Predicted interface changes in a nanobody against an ABM domain-containing protein

The target is an ABM domain-containing protein from Bacilli, and both chains are numbered sequentially from their first residue.

Target sequence: MIRVDFLYKVKTSDLPQMMKKFEESIQAEFQSTPSNVKIEMAFYKENETTLISLNIYYNSEKDYELRTKFERSQQGWLNIWFKENDIFELVSQNVFFVQ

Starting nanobody: QVQLQESGGGLVQAGGSLRLSCTASGRTSSIFDMGWFRQAPGKEREFVATVTRSGAITDYADSVKGRFTISRDNAKNTVYLQMNSLKPEDTAVYYCAAQRFYGRSLRDNVDYWGQGTQVTVSS

Computed backbone of the complex, before any changes:
């Protein structure tokens, strides 16, 4: 089992638009097998900026890679996450092996 | 900071084989996809092959499919390109490439480049 940790940074004023991206990402057209096991999201909110911690569990790194390839094959996914000069910064992404 | 170092380039006759290696050093835990690009004299750098961090998913340029094989040994932080049935048009400087942040694909987003290694295929 692995956990993929994403740390995002957005302007606090853009948080509603960022939350809309996450909402759109869970639509049925982006779901596939192998699926993720669990998703956890947490926030650290300041005056100007908000950090968003997103942790996604997969049974294996291969499952994560297959799921990600499926998502990126779709123009709708690219329109949500791969716009030039978008509202967020992906500060870090790390893969952890869960004991 | 990640550094990529290629090795294994050289001169080989057409129909021959060569194996390139690329070793990553530094914060290698942040590396996801690794791969190879090449640049022939007077041409733009072009994609050759990519492999995911687990090694499970590979992709190749059409011009090298069936002749080249990419593989990865994470214990050694090394990616390999096995080049078989080499042709004069494979002559180029070959660059190791790596992606740190999750992008569309290695073809579209390279975060780290190696210095390159020369491969020359004679007729």
């Amino acid at each position: 089992m692995i956990r993929v940790d994403f740390l995002y940074k957005v302007k606090t004023s853009d948080l509603p638009q960022m939350m809309k991206k996450f909402e759109e990402s869970i639509q049925a057209e982006f779901q596939s097998t192998p699926s993720n096991v669990k998703i956890e999201m947490a926030f650290y909110k300041e005056n100007e900026t908000t950090l968003i911690s997103l942790n996604i569990y997969y049974n294996s790194e291969k499952d994560y890679e297959l799921r990600t390839k499926f998502e990126r094959s779709q123009q709708g996914w690219l329109n949500i996450w791969f716009k030039e000069n978008d509202i967020f910064e992906l500060v870090s992404q790390n893969v952890f092996f869960v004991q | 900071q990640v550094q990529l170092q290629e090795s294994g380039g050289g001169l080989v006759q057409a129909g021959g084989s060569l194996r390139l290696s690329c070793t990553a050093s530094g914060r290698t835990s942040s590396i996801f996809d690794m791969g190879w690009f090449r640049q022939a004299p007077g041409k733009e750098r072009e994609f050759v092959a990519t492999v995911t961090r687990s090694g499970a998913i590979t992709d190749y340029a059409d011009s090298v499919k069936g002749r080249f094989t990419i593989s990865r040994d994470n214990a050694k932080n090394t990616v390999y390109l096995q080049m078989n049935s080499l042709k004069p048009e494979d002559t180029a400087v070959y660059y190791c490439a790596a992606q740190r942040f999750y992008g569309r694909s290695l073809r579209d987003n390279v975060d780290y480049w190696g210095q390159g290694t020369q491969v020359t295929v004679s007729s």

All structures and binding effects described here are computed rather than measured, and any of them could be mistaken.

1. When S54P is put into the starting nanobody, predicted affinity for the target falls. S54, in CDR2, lies against target E61 and hydrogen-bonds to target E65 through both its backbone and its side chain. For P54 the model finds no placement it can trust. Proline lacks the serine hydroxyl and stiffens the backbone, which probably suits this closely held position badly. The starting design remains the current lead.

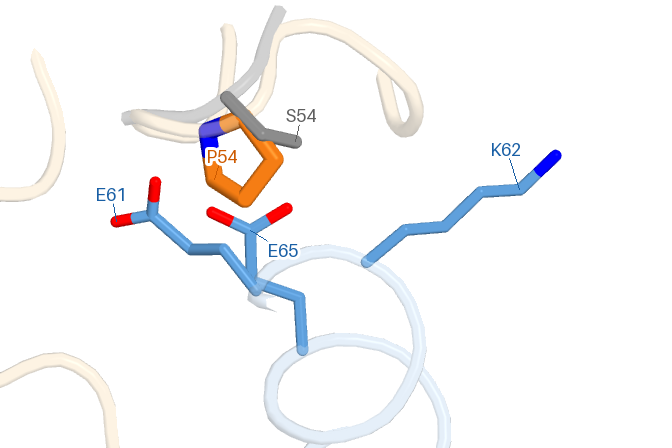
Close-up of S54P laid onto the earlier design's pose, with the old side chain in gray, the new one in orange and target residues E61, K62 and E65 in blue. In every panel, a dashed line is a polar contact in that particular model; some don't hold up in repeat predictions, and the text doesn't count them.

2. Checked in silico, R53Y looks like a wash. In the current lead, R53 of CDR2 forms a salt bridge with target E61 and a backbone hydrogen bond to target E65. Y53 has neither: the candidate is modelled in a different pose, where this residue lies against target M19 and makes a backbone hydrogen bond to target E23. The similar prediction therefore describes another way of docking, not a like-for-like exchange of side chains. The lead is unchanged.

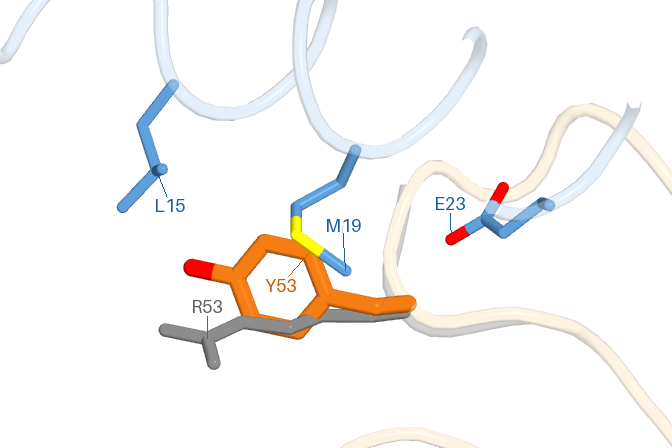
Close-up of R53Y, with the old binder laid onto the new pose and target residues L15, M19 and E23 drawn.

3. It would seem that R104G leaves predicted affinity for the target lower. R104, in CDR3, rests against target F82 and makes a backbone hydrogen bond to target R72. G104 cannot be placed with confidence. Glycine has no side chain to cover F82, and that loss of contact is a likely contributor. R104 stays in the lead.

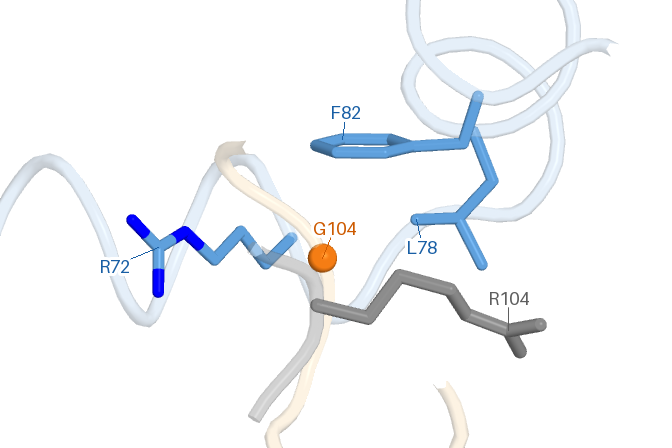
Close-up of R104G, with target residues R72, L78 and F82 drawn.

4. In the candidate carrying T52Y and S54L, the predicted interaction with the target is greatly strengthened. Both mutations are in CDR2. T52 touches only target E65, to which it also hydrogen-bonds; Y52 spreads over E65, T68, K69 and R72 and hydrogen-bonds to R72. L54 keeps the backbone hydrogen bond to E65 and adds contacts with target Y64 and V95 to the existing one with E61. The pose shifts as well: binder D33 gains a salt bridge with target R72, while R53 exchanges its salt bridge with E61 for a hydrogen bond to the backbone of Q93. Larger, less polar surface probably helps here, but the two mutations are not separated. Both are carried forward in the new current lead.

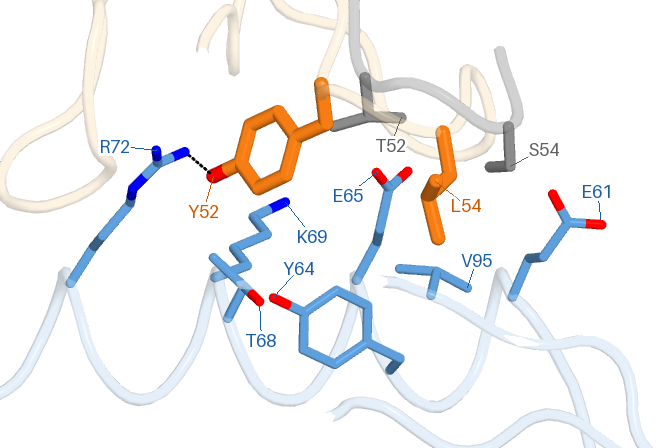
Close-up of S54L and T52Y, with target residues E61, Y64, E65, T68, K69, R72 and V95 drawn.

5. The pair L54R and S105N is expected to weaken binding severely. L54 lies among target E61, Y64, E65 and V95, whereas S105, in CDR3, only grazes target R72. Neither replacement has a dependable modelled position. Arginine puts a charge where leucine had nonpolar contact, a plausible problem despite the nearby glutamates, though the pair does not show how much each mutation contributes. The lead keeps L54 and S105.

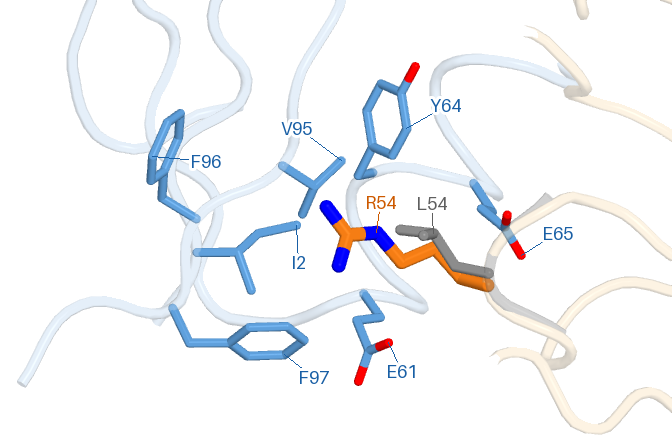
Close-up of L54R laid onto the earlier design's pose, with target residues I2, E61, Y64, E65, V95, F96 and F97 drawn.

6. When L54Q is put into the current lead, predicted affinity for the target falls sharply. This mutation stands alone, so the effect belongs to position 54. L54 touches target E61, Y64, E65 and V95 and holds E65 through its backbone; Q54 has no reliable placement. Glutamine is close to leucine in size but polar, which suggests that the nonpolar character of the side chain matters here. L54 is retained.

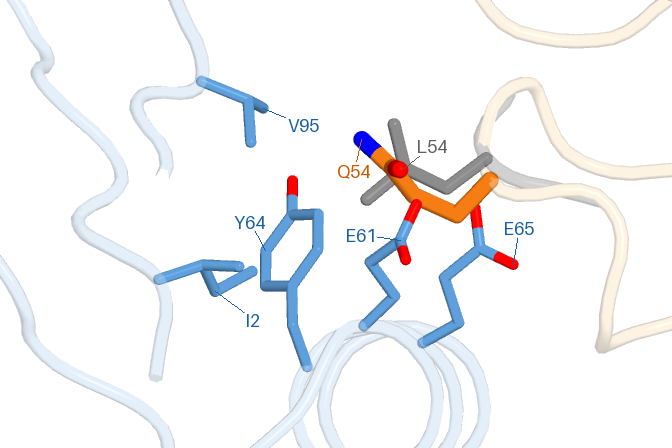
Close-up of L54Q laid onto the earlier design's pose, with target residues I2, E61, Y64, E65 and V95 drawn.

7. Checked in silico, Y102K looks like a wash. In the current lead, Y102 of CDR3 lies against target T68, R72 and F82 and hydrogen-bonds to target E71. K102 still touches T68 but gives up R72 and F82, and it pairs with E71 through a salt bridge. The attraction between opposite charges may offset the lost aromatic contact. The lead keeps Y102.

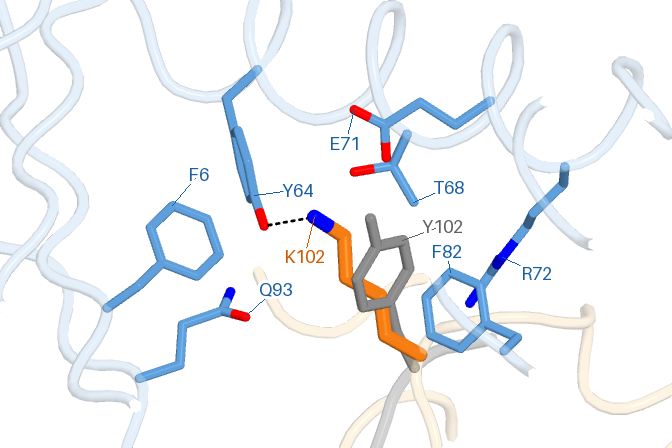
Close-up of Y102K, with target residues F6, Y64, T68, E71, R72, F82 and Q93 drawn.

8. It would seem that Y52F together with G55L leaves predicted affinity for the target far lower. Y52 covers target E65, T68, K69 and R72 and hydrogen-bonds to R72; G55, also in CDR2, makes only slight contact with E65. Neither new side chain is placed convincingly. Phenylalanine lacks the tyrosine hydroxyl and leucine adds bulk at a glycine, so either change could be responsible. Neither is kept.

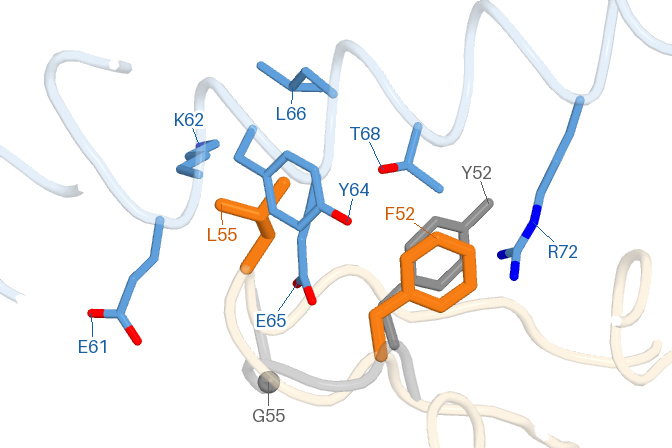
Close-up of Y52F and G55L laid onto the earlier design's pose, with target residues E61, K62, Y64, E65, L66, T68 and R72 drawn.

9. In the candidate with Y52R and G103R, the predicted interaction with the target is greatly weakened. Y52 has the broad contacts just described, and G103, in CDR3, makes a backbone hydrogen bond to target R72. Both arginines lack a trustworthy position in the model. They bring positive charge close to target K69 and R72, where repulsion is a reasonable suspicion, but the share of each mutation is unknown. The lead stands.

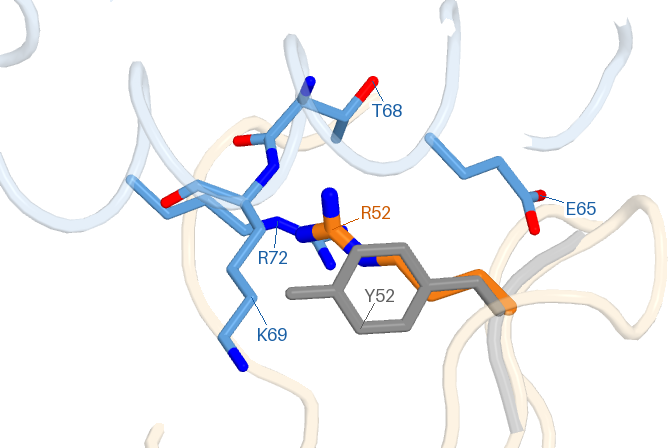
Close-up of Y52R laid onto the earlier design's pose, with target residues E65, T68, K69 and R72 drawn.

10. The pair L54R and G103Q is expected to weaken binding severely. L54 provides the nonpolar contact with target Y64 and V95, and G103 the backbone hydrogen bond to target R72. The model commits to no position for R54 or Q103. Both replacements are larger and more polar than the residues they displace, which may disturb a close fit; the pair cannot say which matters more. The lead keeps L54 and G103.

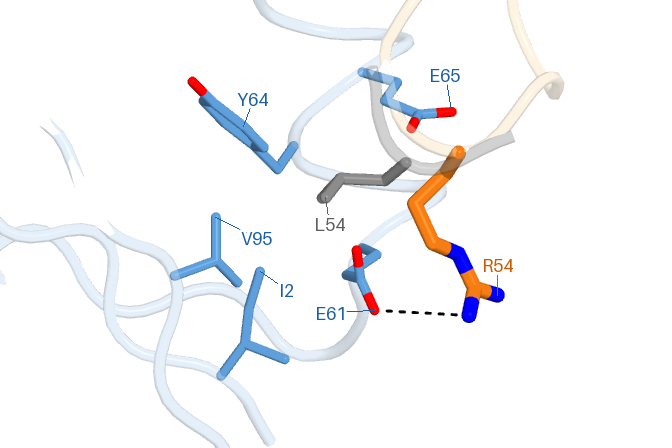
Close-up of L54R, with target residues I2, E61, Y64, E65 and V95 drawn.

11. When D33L is put into the current lead, predicted affinity for the target falls sharply. D33, in CDR1, forms a salt bridge with target R72. L33 is left without a confident placement. Leucine carries no charge to pair with the arginine, the likeliest reason for the drop. D33 is retained.

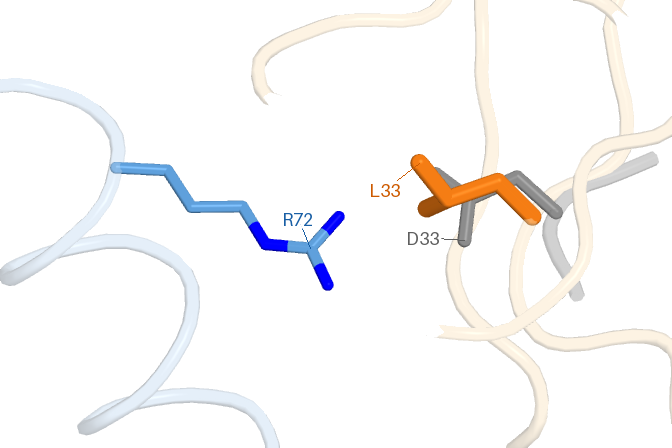
Close-up of D33L, with target residue R72 drawn.

12. Checked in silico, R53Q looks like a binder upgrade. R53 makes a backbone hydrogen bond to target E65 and a side-chain hydrogen bond to the backbone of Q93. Q53 keeps the first and still hydrogen-bonds to Q93. Elsewhere, binder Y102 reaches target F6, and R104 regains its backbone hydrogen bond to R72 and adds a side-chain one to the backbone of F82. Y52 loses its hydrogen bond to R72, and F101 its contact with L90. Since R53 has no salt bridge in this pose, its charge may be dispensable. Q53 joins Y52 and L54 in the new current lead.

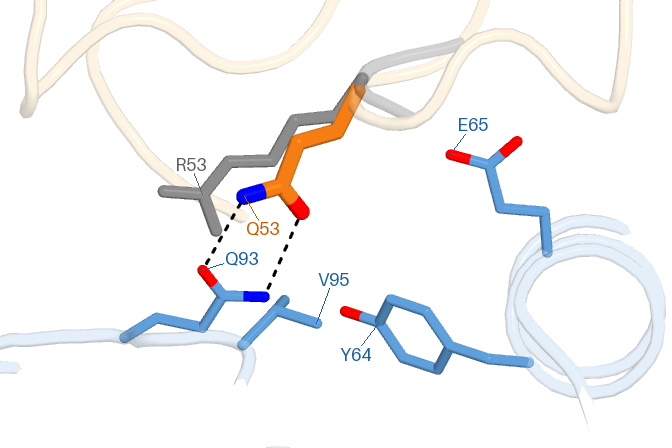
Close-up of R53Q, with target residues Y64, E65, Q93 and V95 drawn.

13. It would seem that D33H leaves predicted affinity for the target far lower. D33 pairs with target R72, while H33 has no lasting contact with the target. Nearby, Y52 loses T68 and R72; F32 moves from Q93 to T68, Q53 gains a hydrogen bond to Y64, and F101 touches F6. These gains do not appear to compensate. Histidine cannot supply the negative charge that R72 attracts, which probably explains much of the loss. D33 stays.

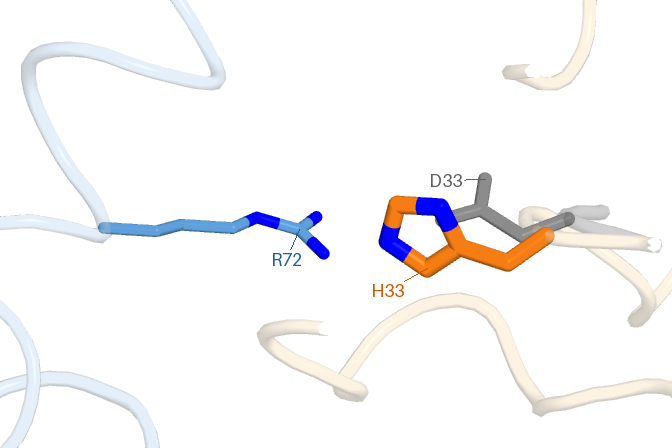
Close-up of D33H, with target residue R72 drawn.

14. In the candidate with I57Q and R104D, the predicted interaction with the target is greatly weakened. I57, in CDR2, lies against target E65 and L66 and makes a backbone hydrogen bond to E65. R104 covers L78 and F82, hydrogen-bonds to the backbone of F82 and holds R72 through its own backbone. Neither replacement is positioned reliably. Glutamine is more polar than isoleucine, and aspartate is shorter than arginine with the opposite charge; either could cost contact. The lead keeps I57 and R104.

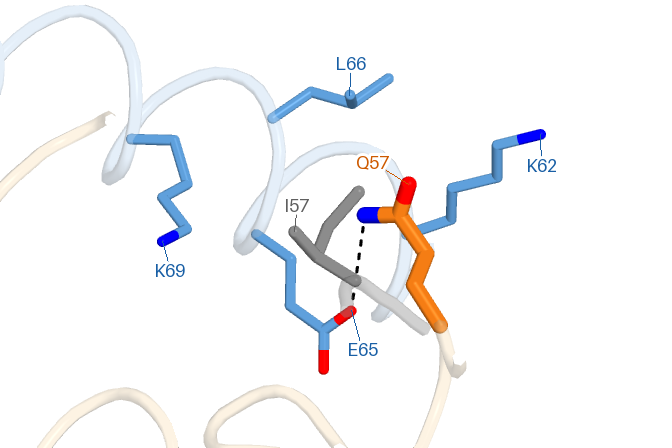
Close-up of I57Q, with target residues K62, E65, L66 and K69 drawn.

15. G55F is expected to weaken binding severely. G55 only skims target E65, so little direct contact is at stake, and F55 has no credible modelled position. A large aromatic ring in place of a single hydrogen may simply not fit between the loop and the helix. G55 is retained.

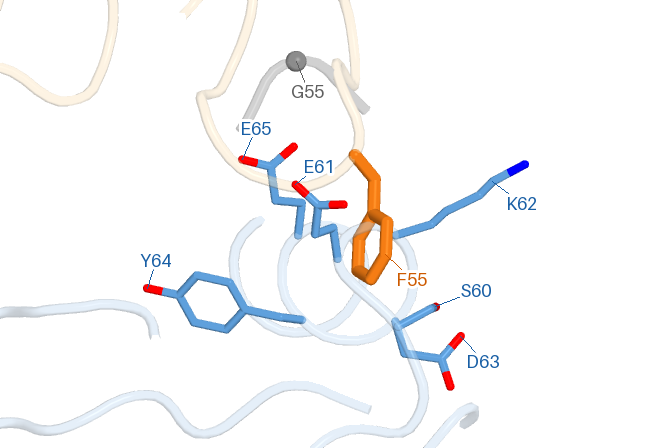
Close-up of G55F laid onto the earlier design's pose, with target residues S60, E61, K62, D63, Y64 and E65 drawn.

16. When Y52H is put into the current lead, predicted affinity for the target falls sharply. Y52 covers target E65, T68, K69 and R72; H52 reaches only E65 and K69. The pose shifts, costing D33 its salt bridge with R72 and Q53 its backbone hydrogen bond to E65, while Q53 gains a hydrogen bond to Y64. The smaller ring of histidine probably covers too little of the helix. Y52 stays.

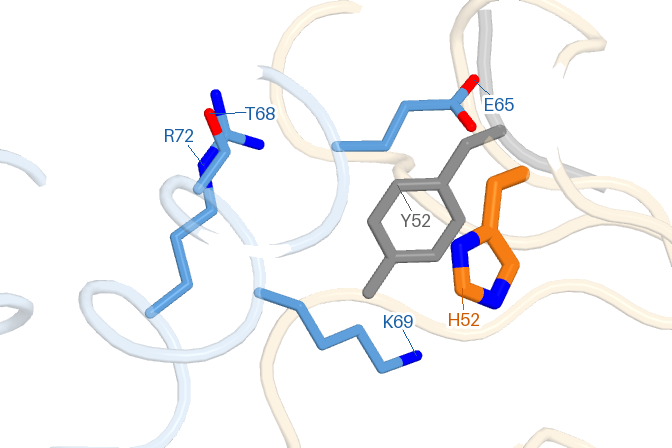
Close-up of Y52H, with target residues E65, T68, K69 and R72 drawn.

17. Checked in silico, Y52R with R104L looks like a severe binder downgrade. Y52 provides the broad aromatic contact with the helix, and R104 touches target L78 and F82 while hydrogen-bonding to the backbone of F82. Neither R52 nor L104 has a firm place in the model. Leucine cannot make that side-chain hydrogen bond, and arginine lacks tyrosine's aromatic ring, but the two effects remain entangled. The lead is unchanged.

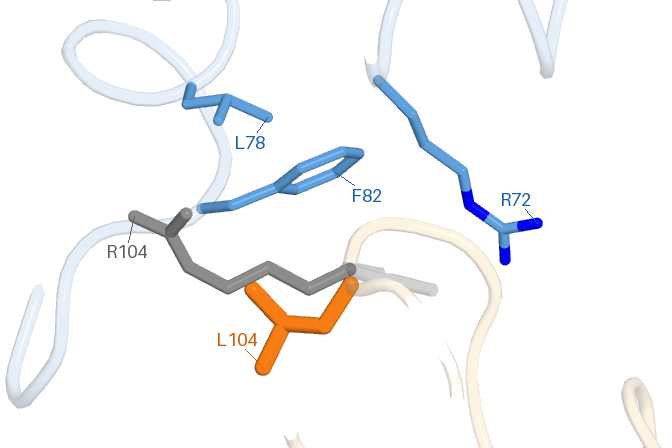
Close-up of R104L laid onto the earlier design's pose, with target residues R72, L78 and F82 drawn.

The best candidate overall is therefore the one carrying T52Y, R53Q and S54L, predicted to bind far better than the starting nanobody.

Best design: QVQLQESGGGLVQAGGSLRLSCTASGRTSSIFDMGWFRQAPGKEREFVATVYQLGAITDYADSVKGRFTISRDNAKNTVYLQMNSLKPEDTAVYYCAAQRFYGRSLRDNVDYWGQGTQVTVSS

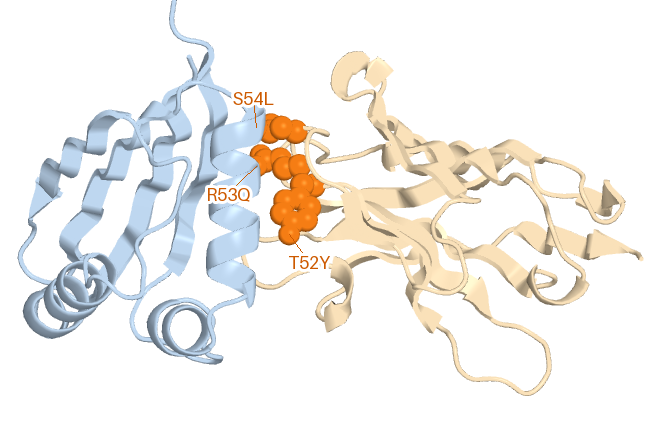
The whole complex, with the target in pale blue, the binder in pale orange and the side chains changed from the start, at positions 52, 53 and 54, as orange spheres.

What this target wants, as far as the predictions show, is a CDR2 that lies closely along the helix running from E61 to R72. They favor a broad tyrosine at position 52: histidine alone is much worse, while phenylalanine and arginine fail only in pairs. They favor leucine at 54, since glutamine alone is much worse, arginine fails in both of its pairs, and proline already hurts the original serine version. Position 53 is more tolerant, with glutamine preferred over arginine in the improved pose. Position 55 should stay glycine, because phenylalanine alone is strongly disfavored. I57 also seems worth keeping, on weaker evidence from one pair.

Around this core, position 33 needs a negative charge facing target R72; neither leucine nor histidine replaces it. In CDR3, R104 appears useful beside L78 and F82: glycine is worse alone, and aspartate and leucine fail in pairs. G103 is best left small, although its larger replacements were never tested alone. Position 102 accepts tyrosine or lysine about equally, at least before R53Q, as both can engage E71. The main things to avoid are polar or charged side chains at 54, bulk at 55 and the loss of the acid at 33.